The starting design was a 77-residue minibinder lying against a LysR substrate-binding domain-containing protein from Paracoccus, mainly through its first and third helices. Every structure and binding outcome here was computed, and none was checked by experiment.

Target sequence, possibly a single domain of the protein: MAGPNEQVVISAVPLMGELIVPALMNIGATFPEIGVVYRSELGFANLADCSTIAIRAGAEPAGDRLAVRWLGRISVALVATQAYIARHGLPETPADLARYEMVAHDFPDGAAPWSRWLLHHTRTQRTIFRTNDETVLRLAIRSGRCAGFLPISSLIWSPELVELMPSSDEWAAPLWLVHDRGASQACRDVGRELADIVSRQLE

Starting design: RRRRSDDDDEAFRKYQPSLEPAVFAPNAAEGRALLRRQPREVLEVALDFFEYVAARRGGKRGEMYRELYEFLAEYLR

Predicted complex (target, then binder):
């Protein structure tokens, strides 16, 4: 029996799965000897173990020990089912969204640009619940009883979801790949391939 | 933009495994090569599909999807 394979952990902010999974499939084919674990999570990733890659949105990560690569900008759309729109109409202005039932990912307050934008324009929108589970978020929106924000990459295969308004550049966020400068060769190899594929998808 | 029917939406999901390689191709040349391998019934769905995704995506990816749509329109003529 072969000894333990090297392992690389990819710790990515939520909602990135449809963007990243195609890259993971290619990485699996290119580096079959490397065990890859993908975690959709917020917060601190322990990069000091030198086998972890973090994918983070927002401010450029800073630190003397960090290798950082810009991947591009992620964009989101505000969507609902046609049934929801038939009952509630399309918004004429952003302020009209105050009357819509919303479901949102449980990002920290103010972390997501689209959440800040929504709060700025509505102040009183009706958030039914928040979830840290991307599947629950998608299921709630697909139920036809609420609206929500999803990455545009997530919507390629969800044609039943309709944009309530044109997507705004204010909702976009920069995306970064980060690992320790002393990362293992496996981590650097996976990171390079991941960054190359994902950045091309975000062009 | 033409409004899509519910039948179009169902076809996009049904053919997702066949279309996905071209969606994630590194460039239009690779995307065209992948599409040429598909049977005509898949390409007819792809034509509508790449029109749909090109309308939703800007940037270089959007340009690629428009090129694939244009290729399919000519190839299926």
């Amino acid at each position: 029996m072969a000894g333990p394979n090297e392992q690389v952990v990819i710790s990515a902010v939520p909602l990135m799965g449809e963007l990243i999974v195609p890259a993971l499939m290619n990485i699996g084919a290119t580096f079959p000897e490397i065990g890859v674990v993908y975690r959709s999570e917020l917060g601190f990733a322990n990069l000091a173990d030198c086998s972890t890659i973090a994918i983070r949105a927002g401010a450029e990560p800073a630190g003397d020990r960090l290798a950082v690569r810009w991947l591009g900008r992620i964009s989101v759309a505000l969507v609902a089912t046609q049934a929801y729109i038939a009952r509630h109409g399309l918004p004429e202005t952003p302020a009209d969204l105050a009357r819509y039932e919303m479901v949102a990912h449980d990002f920290p307050d103010g972390a997501a640009p689209w959440s800040r934008w929504l709060l700025h324009h509505t102040r009183t929108q009706r958030t039914i619940f928040r979830t840290n589970d991307e599947t629950v978020l998608r299921l709630a929106i697909r139920s036809g009883r609420c609206a929500g924000f999803l990455p545009i990459s997530s919507l390629i295969w969800s044609p039943e979801l309709v944009e309530l308004m044109p997507s705004s550049d204010e909702w976009a966020a920069p995306l970064w790949l980060v690992h320790d400068r002393g990362a293992s060769q496996a981590c650097r190899d996976v990171g390079r391939e991941l960054a190359d594929i994902v950045s091309r998808q975000l062009e | 933009r033409r409004r899509r029917s519910d039948d179009d939406d169902e076809a996009f999901r049904k053919y997702q495994p066949s279309l996905e390689p071209a969606v994630f191709a590194p460039n239009a040349a690779e995307g065209r090569a992948l599409l040429r391998r598909q049977p005509r019934e898949v390409l007819e769905v792809a034509l509508d599909f790449f029109e749909y995704v090109a309308a939703r995506r800007g940037g270089k990816r959007g340009e690629m999807y428009r090129e694939l749509y244009e290729f399919l329109a000519e190839y299926l003529r």

The binder's Gln16, Leu19, Glu20, Val23 and Phe49 gathered around target Trp157. Beside them, Arg4, Asp9, Phe12 and Tyr52 surrounded Pro159 in a target loop, and Arg13 formed a salt bridge with that loop's Glu160. Further along, the binder's Phe24 met target Pro22 and Gln201, while Arg57, Lys60 and Arg61 reached the target's tail at Gln201 and Glu203. Each variant was built on the best design so far and compared with it.

The first variant, p.Phe12Tyr, added a hydroxyl to a ring in the binder's first helix that rested against target Pro159. It was predicted to bind far worse and was dropped. No reliable bound arrangement emerged, so there were no contacts to explain why so small a change cost so much.

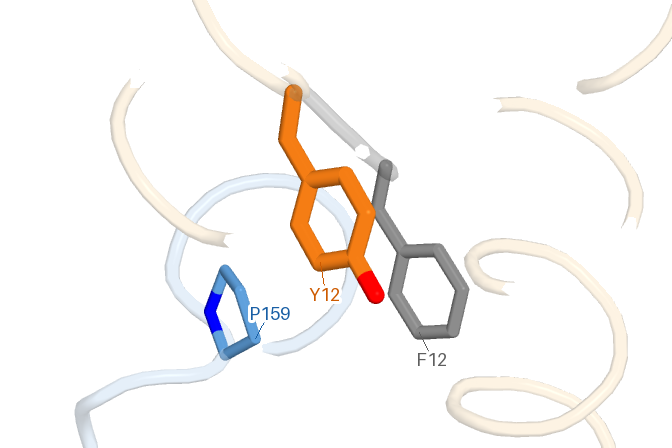
The p.Phe12Tyr substitution beside target Pro159, with the old side chain in gray, the new one in orange and target residues in blue. These views use one predicted model apiece and draw its polar contacts as dashes; the text follows the consensus of the predictions, so the two can differ.

Next, p.Arg57Ser and p.Arg61Tyr came together. Arg57, in a binder loop, had hydrogen-bonded to the backbone of target Gln201, while Arg61, in the fourth helix, touched Gln201 and shared a backbone hydrogen bond with Glu203. The pair was predicted to weaken binding greatly and was discarded. The binder's placement became uncertain. Losing two long, positive side chains near the target's acidic end may have mattered, but their effects could not be separated.

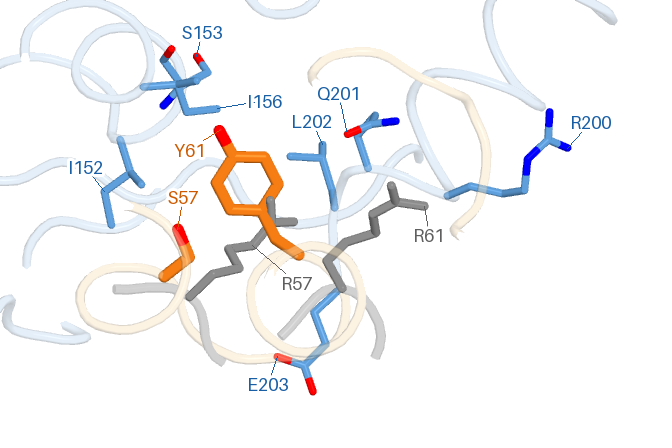
Substitutions p.Arg57Ser and p.Arg61Tyr, with target residues including Ile156, Arg200, Gln201 and Glu203.

The substitution p.Gln16Arg replaced a first-helix glutamine that lay against target Trp157. This variant was predicted to bind better and became the best design so far. Arg16 kept the tryptophan contact and added a salt bridge with target Glu18. Its length and charge probably let it serve both neighbors, outweighing the loss of hydrogen bonds from binder Arg4 to target Pro159 and from Arg61 to Glu203.

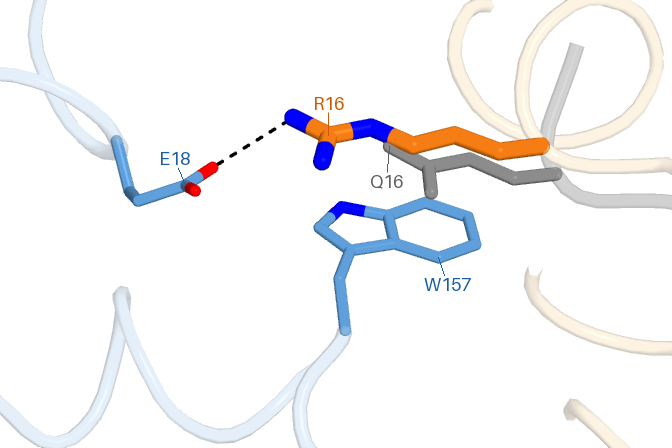
The p.Gln16Arg substitution with target Glu18 and Trp157.

In the third helix, p.Val53Ile enlarged a residue that only grazed target Ile156. Predicted binding was essentially unchanged, and valine stayed. Isoleucine made similarly faint contact, and although binder Val23 gained a contact with Ile156, the extra methyl group apparently added little.

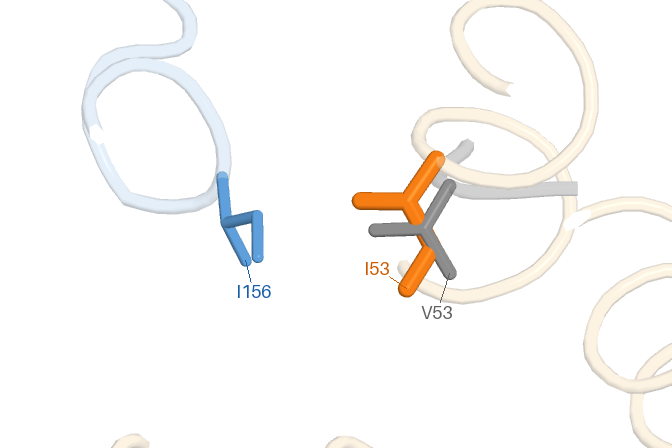
The p.Val53Ile substitution beside target Ile156.

Then p.Phe12Tyr was tried on the design carrying Arg16, again changing the ring that contacted target Pro159. It was predicted to weaken binding severely and was not kept. As before, the model offered no dependable complex, so Arg16 had not been enough to accommodate the tyrosine.

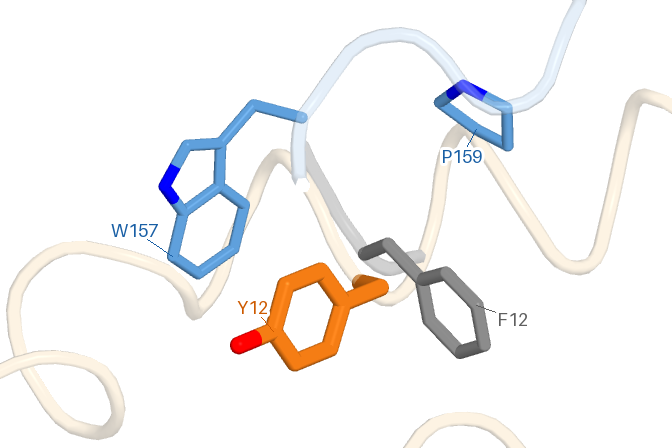
The p.Phe12Tyr variant overlaid on the earlier design's pose, with target Trp157 and Pro159.

With p.Pro26Lys, a loop proline touching target Arg200 became a flexible, positive residue. The variant was predicted to bind about as well as before and was not adopted. Lysine also lay against Arg200, suggesting that this contact did not depend on proline's ring.

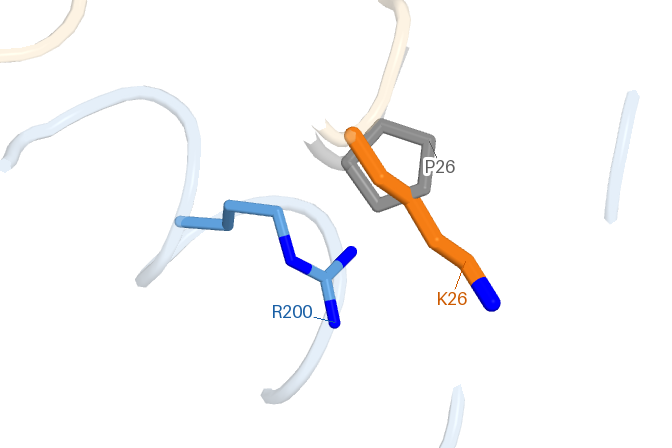
The p.Pro26Lys substitution beside target Arg200.

The substitution p.Glu20Lys reversed the charge of a first-helix residue lying against target Trp157. Binding was predicted to be much worse, so glutamate remained. The binder could not be placed with confidence. Charge might have been involved, but the tryptophan contact alone did not explain the loss.

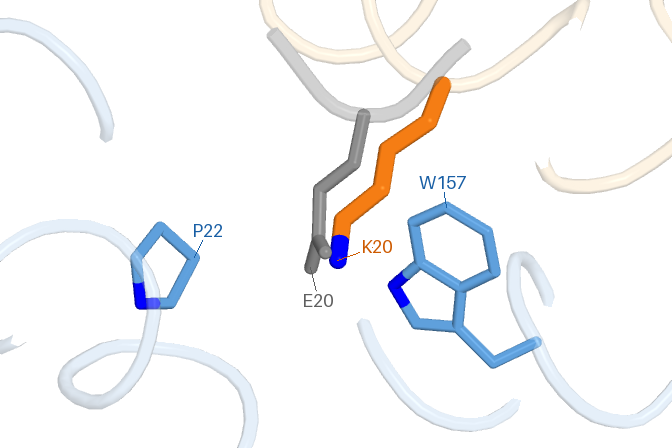
The p.Glu20Lys substitution with target Pro22 and Trp157.

At the same position, p.Glu20Asp kept the negative charge but shortened the side chain touching target Trp157 by one methylene. This too was predicted to weaken binding sharply and was rejected. With no trustworthy complex to inspect, the inference was only that charge did not suffice, and that glutamate's reach or helix preference might also count.

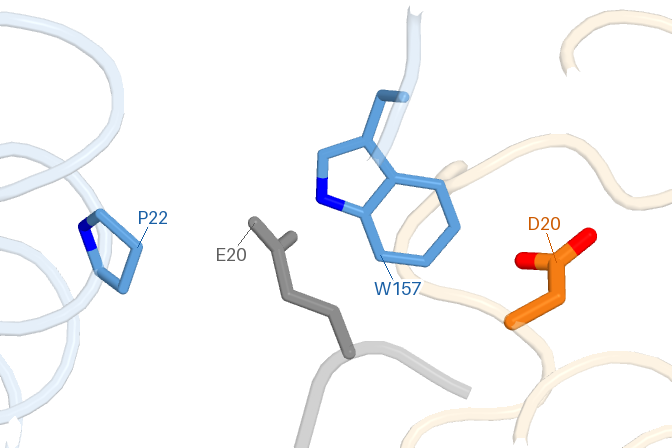
The p.Glu20Asp variant superimposed on the earlier design's pose, with target Pro22 and Trp157.

Another variant combined p.Ser5Asp with p.Tyr52Phe. Ser5, in the binder's opening loop, had no lasting target contact, whereas Tyr52, in the third helix, touched target Ile156 and Pro159 and hydrogen-bonded to the Leu155 backbone. The combination was predicted to bind worse and was set aside. Asp5 made no stable contact either, and Phe52 retained only Pro159. The missing hydroxyl was a plausible cause, though it was not tested apart from the added charge.

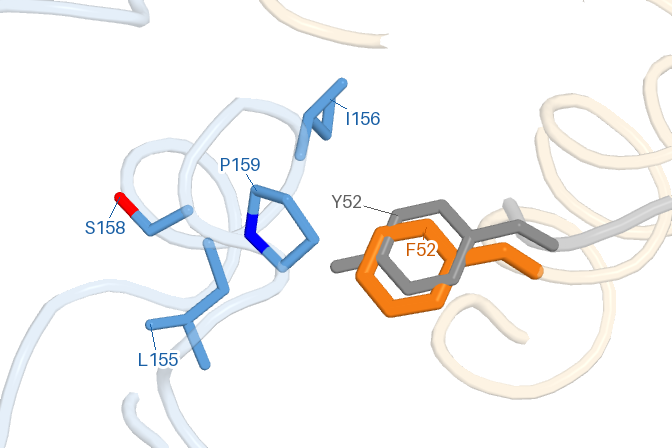
The p.Tyr52Phe substitution with target Leu155, Ile156, Ser158 and Pro159.

Near the binder's N terminus, p.Arg4Trp put a bulky aromatic in place of a loop arginine touching target Pro159. The substitution was predicted to weaken binding, and arginine was retained. Trp4 still met Pro159, but binder Asp9 lost its contact there, and the salt bridge from Arg13 to target Glu160 disappeared. The large ring may have displaced its neighbors.

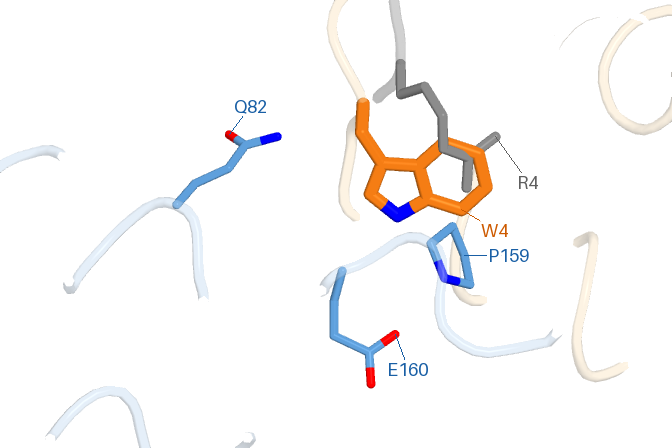
The p.Arg4Trp substitution with target Gln82, Pro159 and Glu160.

The pair p.Arg13Glu and p.Glu20Met changed two first-helix residues, the arginine bridging to target Glu160 and the glutamate against Trp157. Predicted to bind far worse, it went no further. No convincing bound position was found. Glu13 could have repelled Glu160, but other replacements of Glu20 had been costly by themselves, so neither substitution could be singled out.

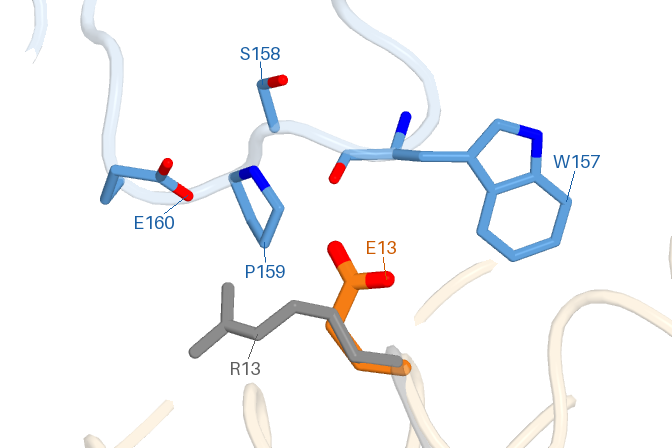
The p.Arg13Glu substitution, with the variant laid over the earlier design's pose, near target Trp157, Ser158, Pro159 and Glu160.

Early in the first helix, p.Asp9Ala trimmed an acidic residue that contacted target Pro159. It was predicted to strengthen binding greatly and was carried forward with Arg16. Alanine kept the proline contact. Elsewhere, the backbone of binder Val23 gained a hydrogen bond to target Gln201, and binder Phe49 lost touch with Ile156. A small, helix-favoring residue probably suited the nonpolar proline better, and it removed a negative charge near target Glu160.

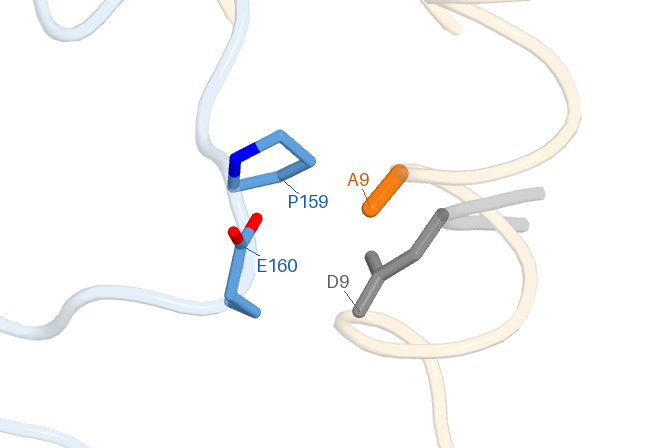
The p.Asp9Ala substitution with target Pro159 and Glu160.

On this background, p.Glu20Leu offered a hydrophobic side chain where glutamate now touched target Pro22 as well as Trp157. The variant was predicted to bind much worse and was abandoned. Its placement was again unreliable. Positive, shorter acidic and nonpolar replacements had all fared poorly, hinting that glutamate's shape and charge mattered together, though the contacts did not reveal how.

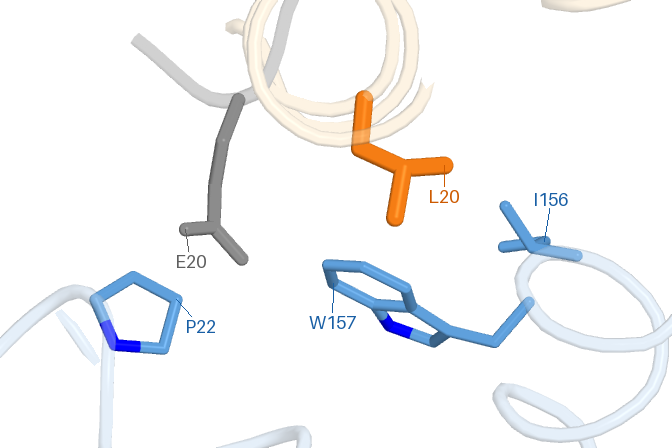
The p.Glu20Leu substitution with target Pro22, Ile156 and Trp157.

The substitution p.Val23Ala shrank a first-helix residue that lay against target Trp157 and hydrogen-bonded through its backbone to Gln201. Weaker binding was predicted, so valine was kept. Ala23 merely brushed Gln201, while binder Phe24 took over the hydrogen bond and lost contact with target Ile197. Valine's branched side chain had likely helped seat this end of the helix.

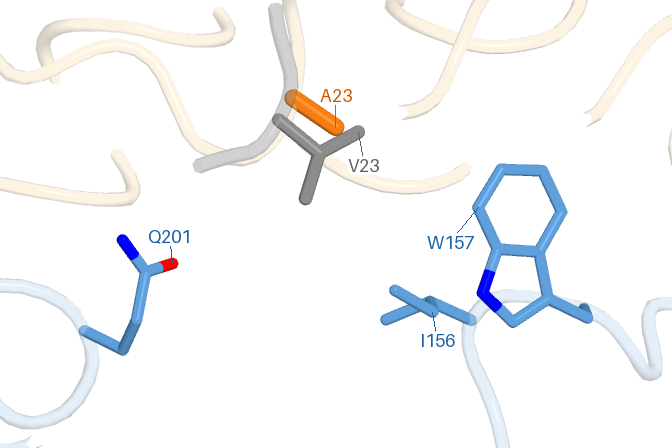
The p.Val23Ala substitution with target Ile156, Trp157 and Gln201.

In the third helix, p.Phe49Tyr added a hydroxyl to the ring touching target Trp157. This was predicted to weaken binding drastically, and phenylalanine stayed. The complex was too uncertain to show contacts, but the hydroxyl may have lacked room or a polar partner.

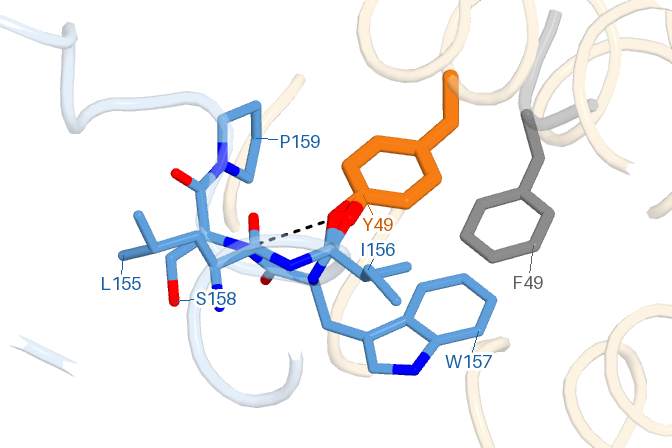
The p.Phe49Tyr substitution among target residues Leu155 to Pro159.

Then p.Phe12Tyr and p.Pro26Lys were combined on the design carrying Ala9 and Arg16, where Phe12 touched target Pro159 and Pro26 touched Arg200. The variant was predicted to bind better, and both substitutions were kept. Tyr12 contacted Trp157 as well as Pro159, Lys26 stayed against Arg200, and binder Asp6 came close to the like-charged target Glu160. Tyrosine's two earlier setbacks had both occurred with Asp9 present, so Ala9 may have made it acceptable. Lys26 could also have contributed, since neither substitution was tested alone on this background.

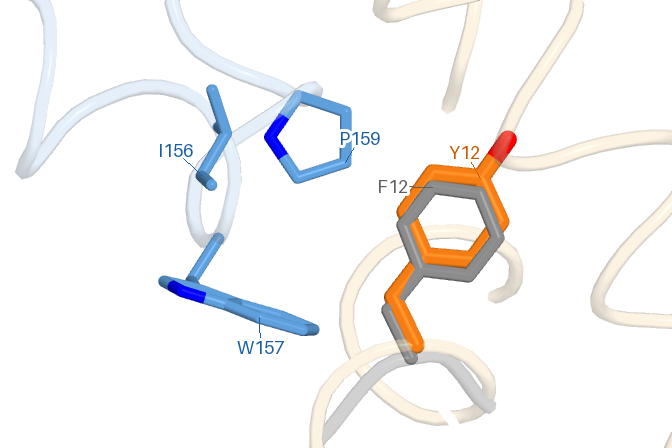
The p.Phe12Tyr substitution with target Ile156, Trp157 and Pro159.

That variant was the best overall, carrying p.Asp9Ala, p.Phe12Tyr, p.Gln16Arg and p.Pro26Lys. It was predicted to bind far better than the starting design, with a confidently modelled interface.

Final design: RRRRSDDDAEAYRKYRPSLEPAVFAKNAAEGRALLRRQPREVLEVALDFFEYVAARRGGKRGEMYRELYEFLAEYLR

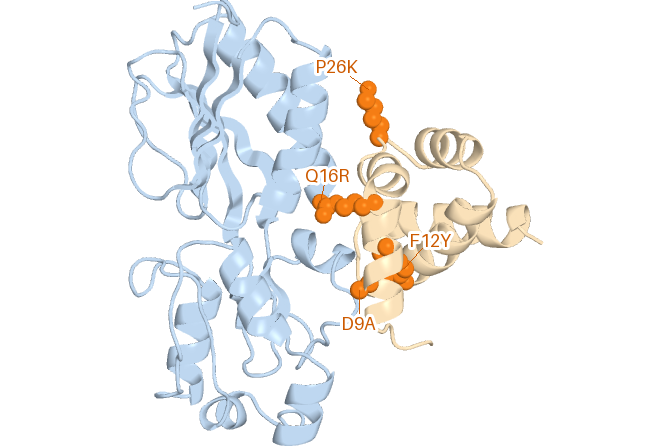
The whole final complex, with the target in pale blue, the binder in pale orange and side chains that differ from the start as orange spheres.

The predictions favored a binder that enclosed target Trp157 and Pro159. Around Trp157, that meant Leu19 and Phe49, glutamate at binder position 20, and an arginine at 16 long enough to pair with target Glu18. Around Pro159, they favored a small, uncharged residue at 9, arginine over tryptophan at 4, and an aromatic ring at 12, with tyrosine tolerated only alongside Ala9 and Lys26. Valine was preferred to alanine at 23, near target Gln201. Binder Tyr52 bonding to the Leu155 backbone, Arg13 pairing with Glu160, and Arg57 and Arg61 holding the target's tail also looked worth keeping, although each was changed only as part of a pair. Positions 26 and 53 accepted the alternatives tried.

The predictions disfavored replacing Glu20, adding a hydroxyl at 49, and placing an acidic side chain at 9. Some like charges still sat close together, with binder Asp6 near target Glu160, Arg13 near Arg142 and Glu20 near Glu18, but the results at position 20 cautioned against assuming that removing such a pairing would improve predicted binding.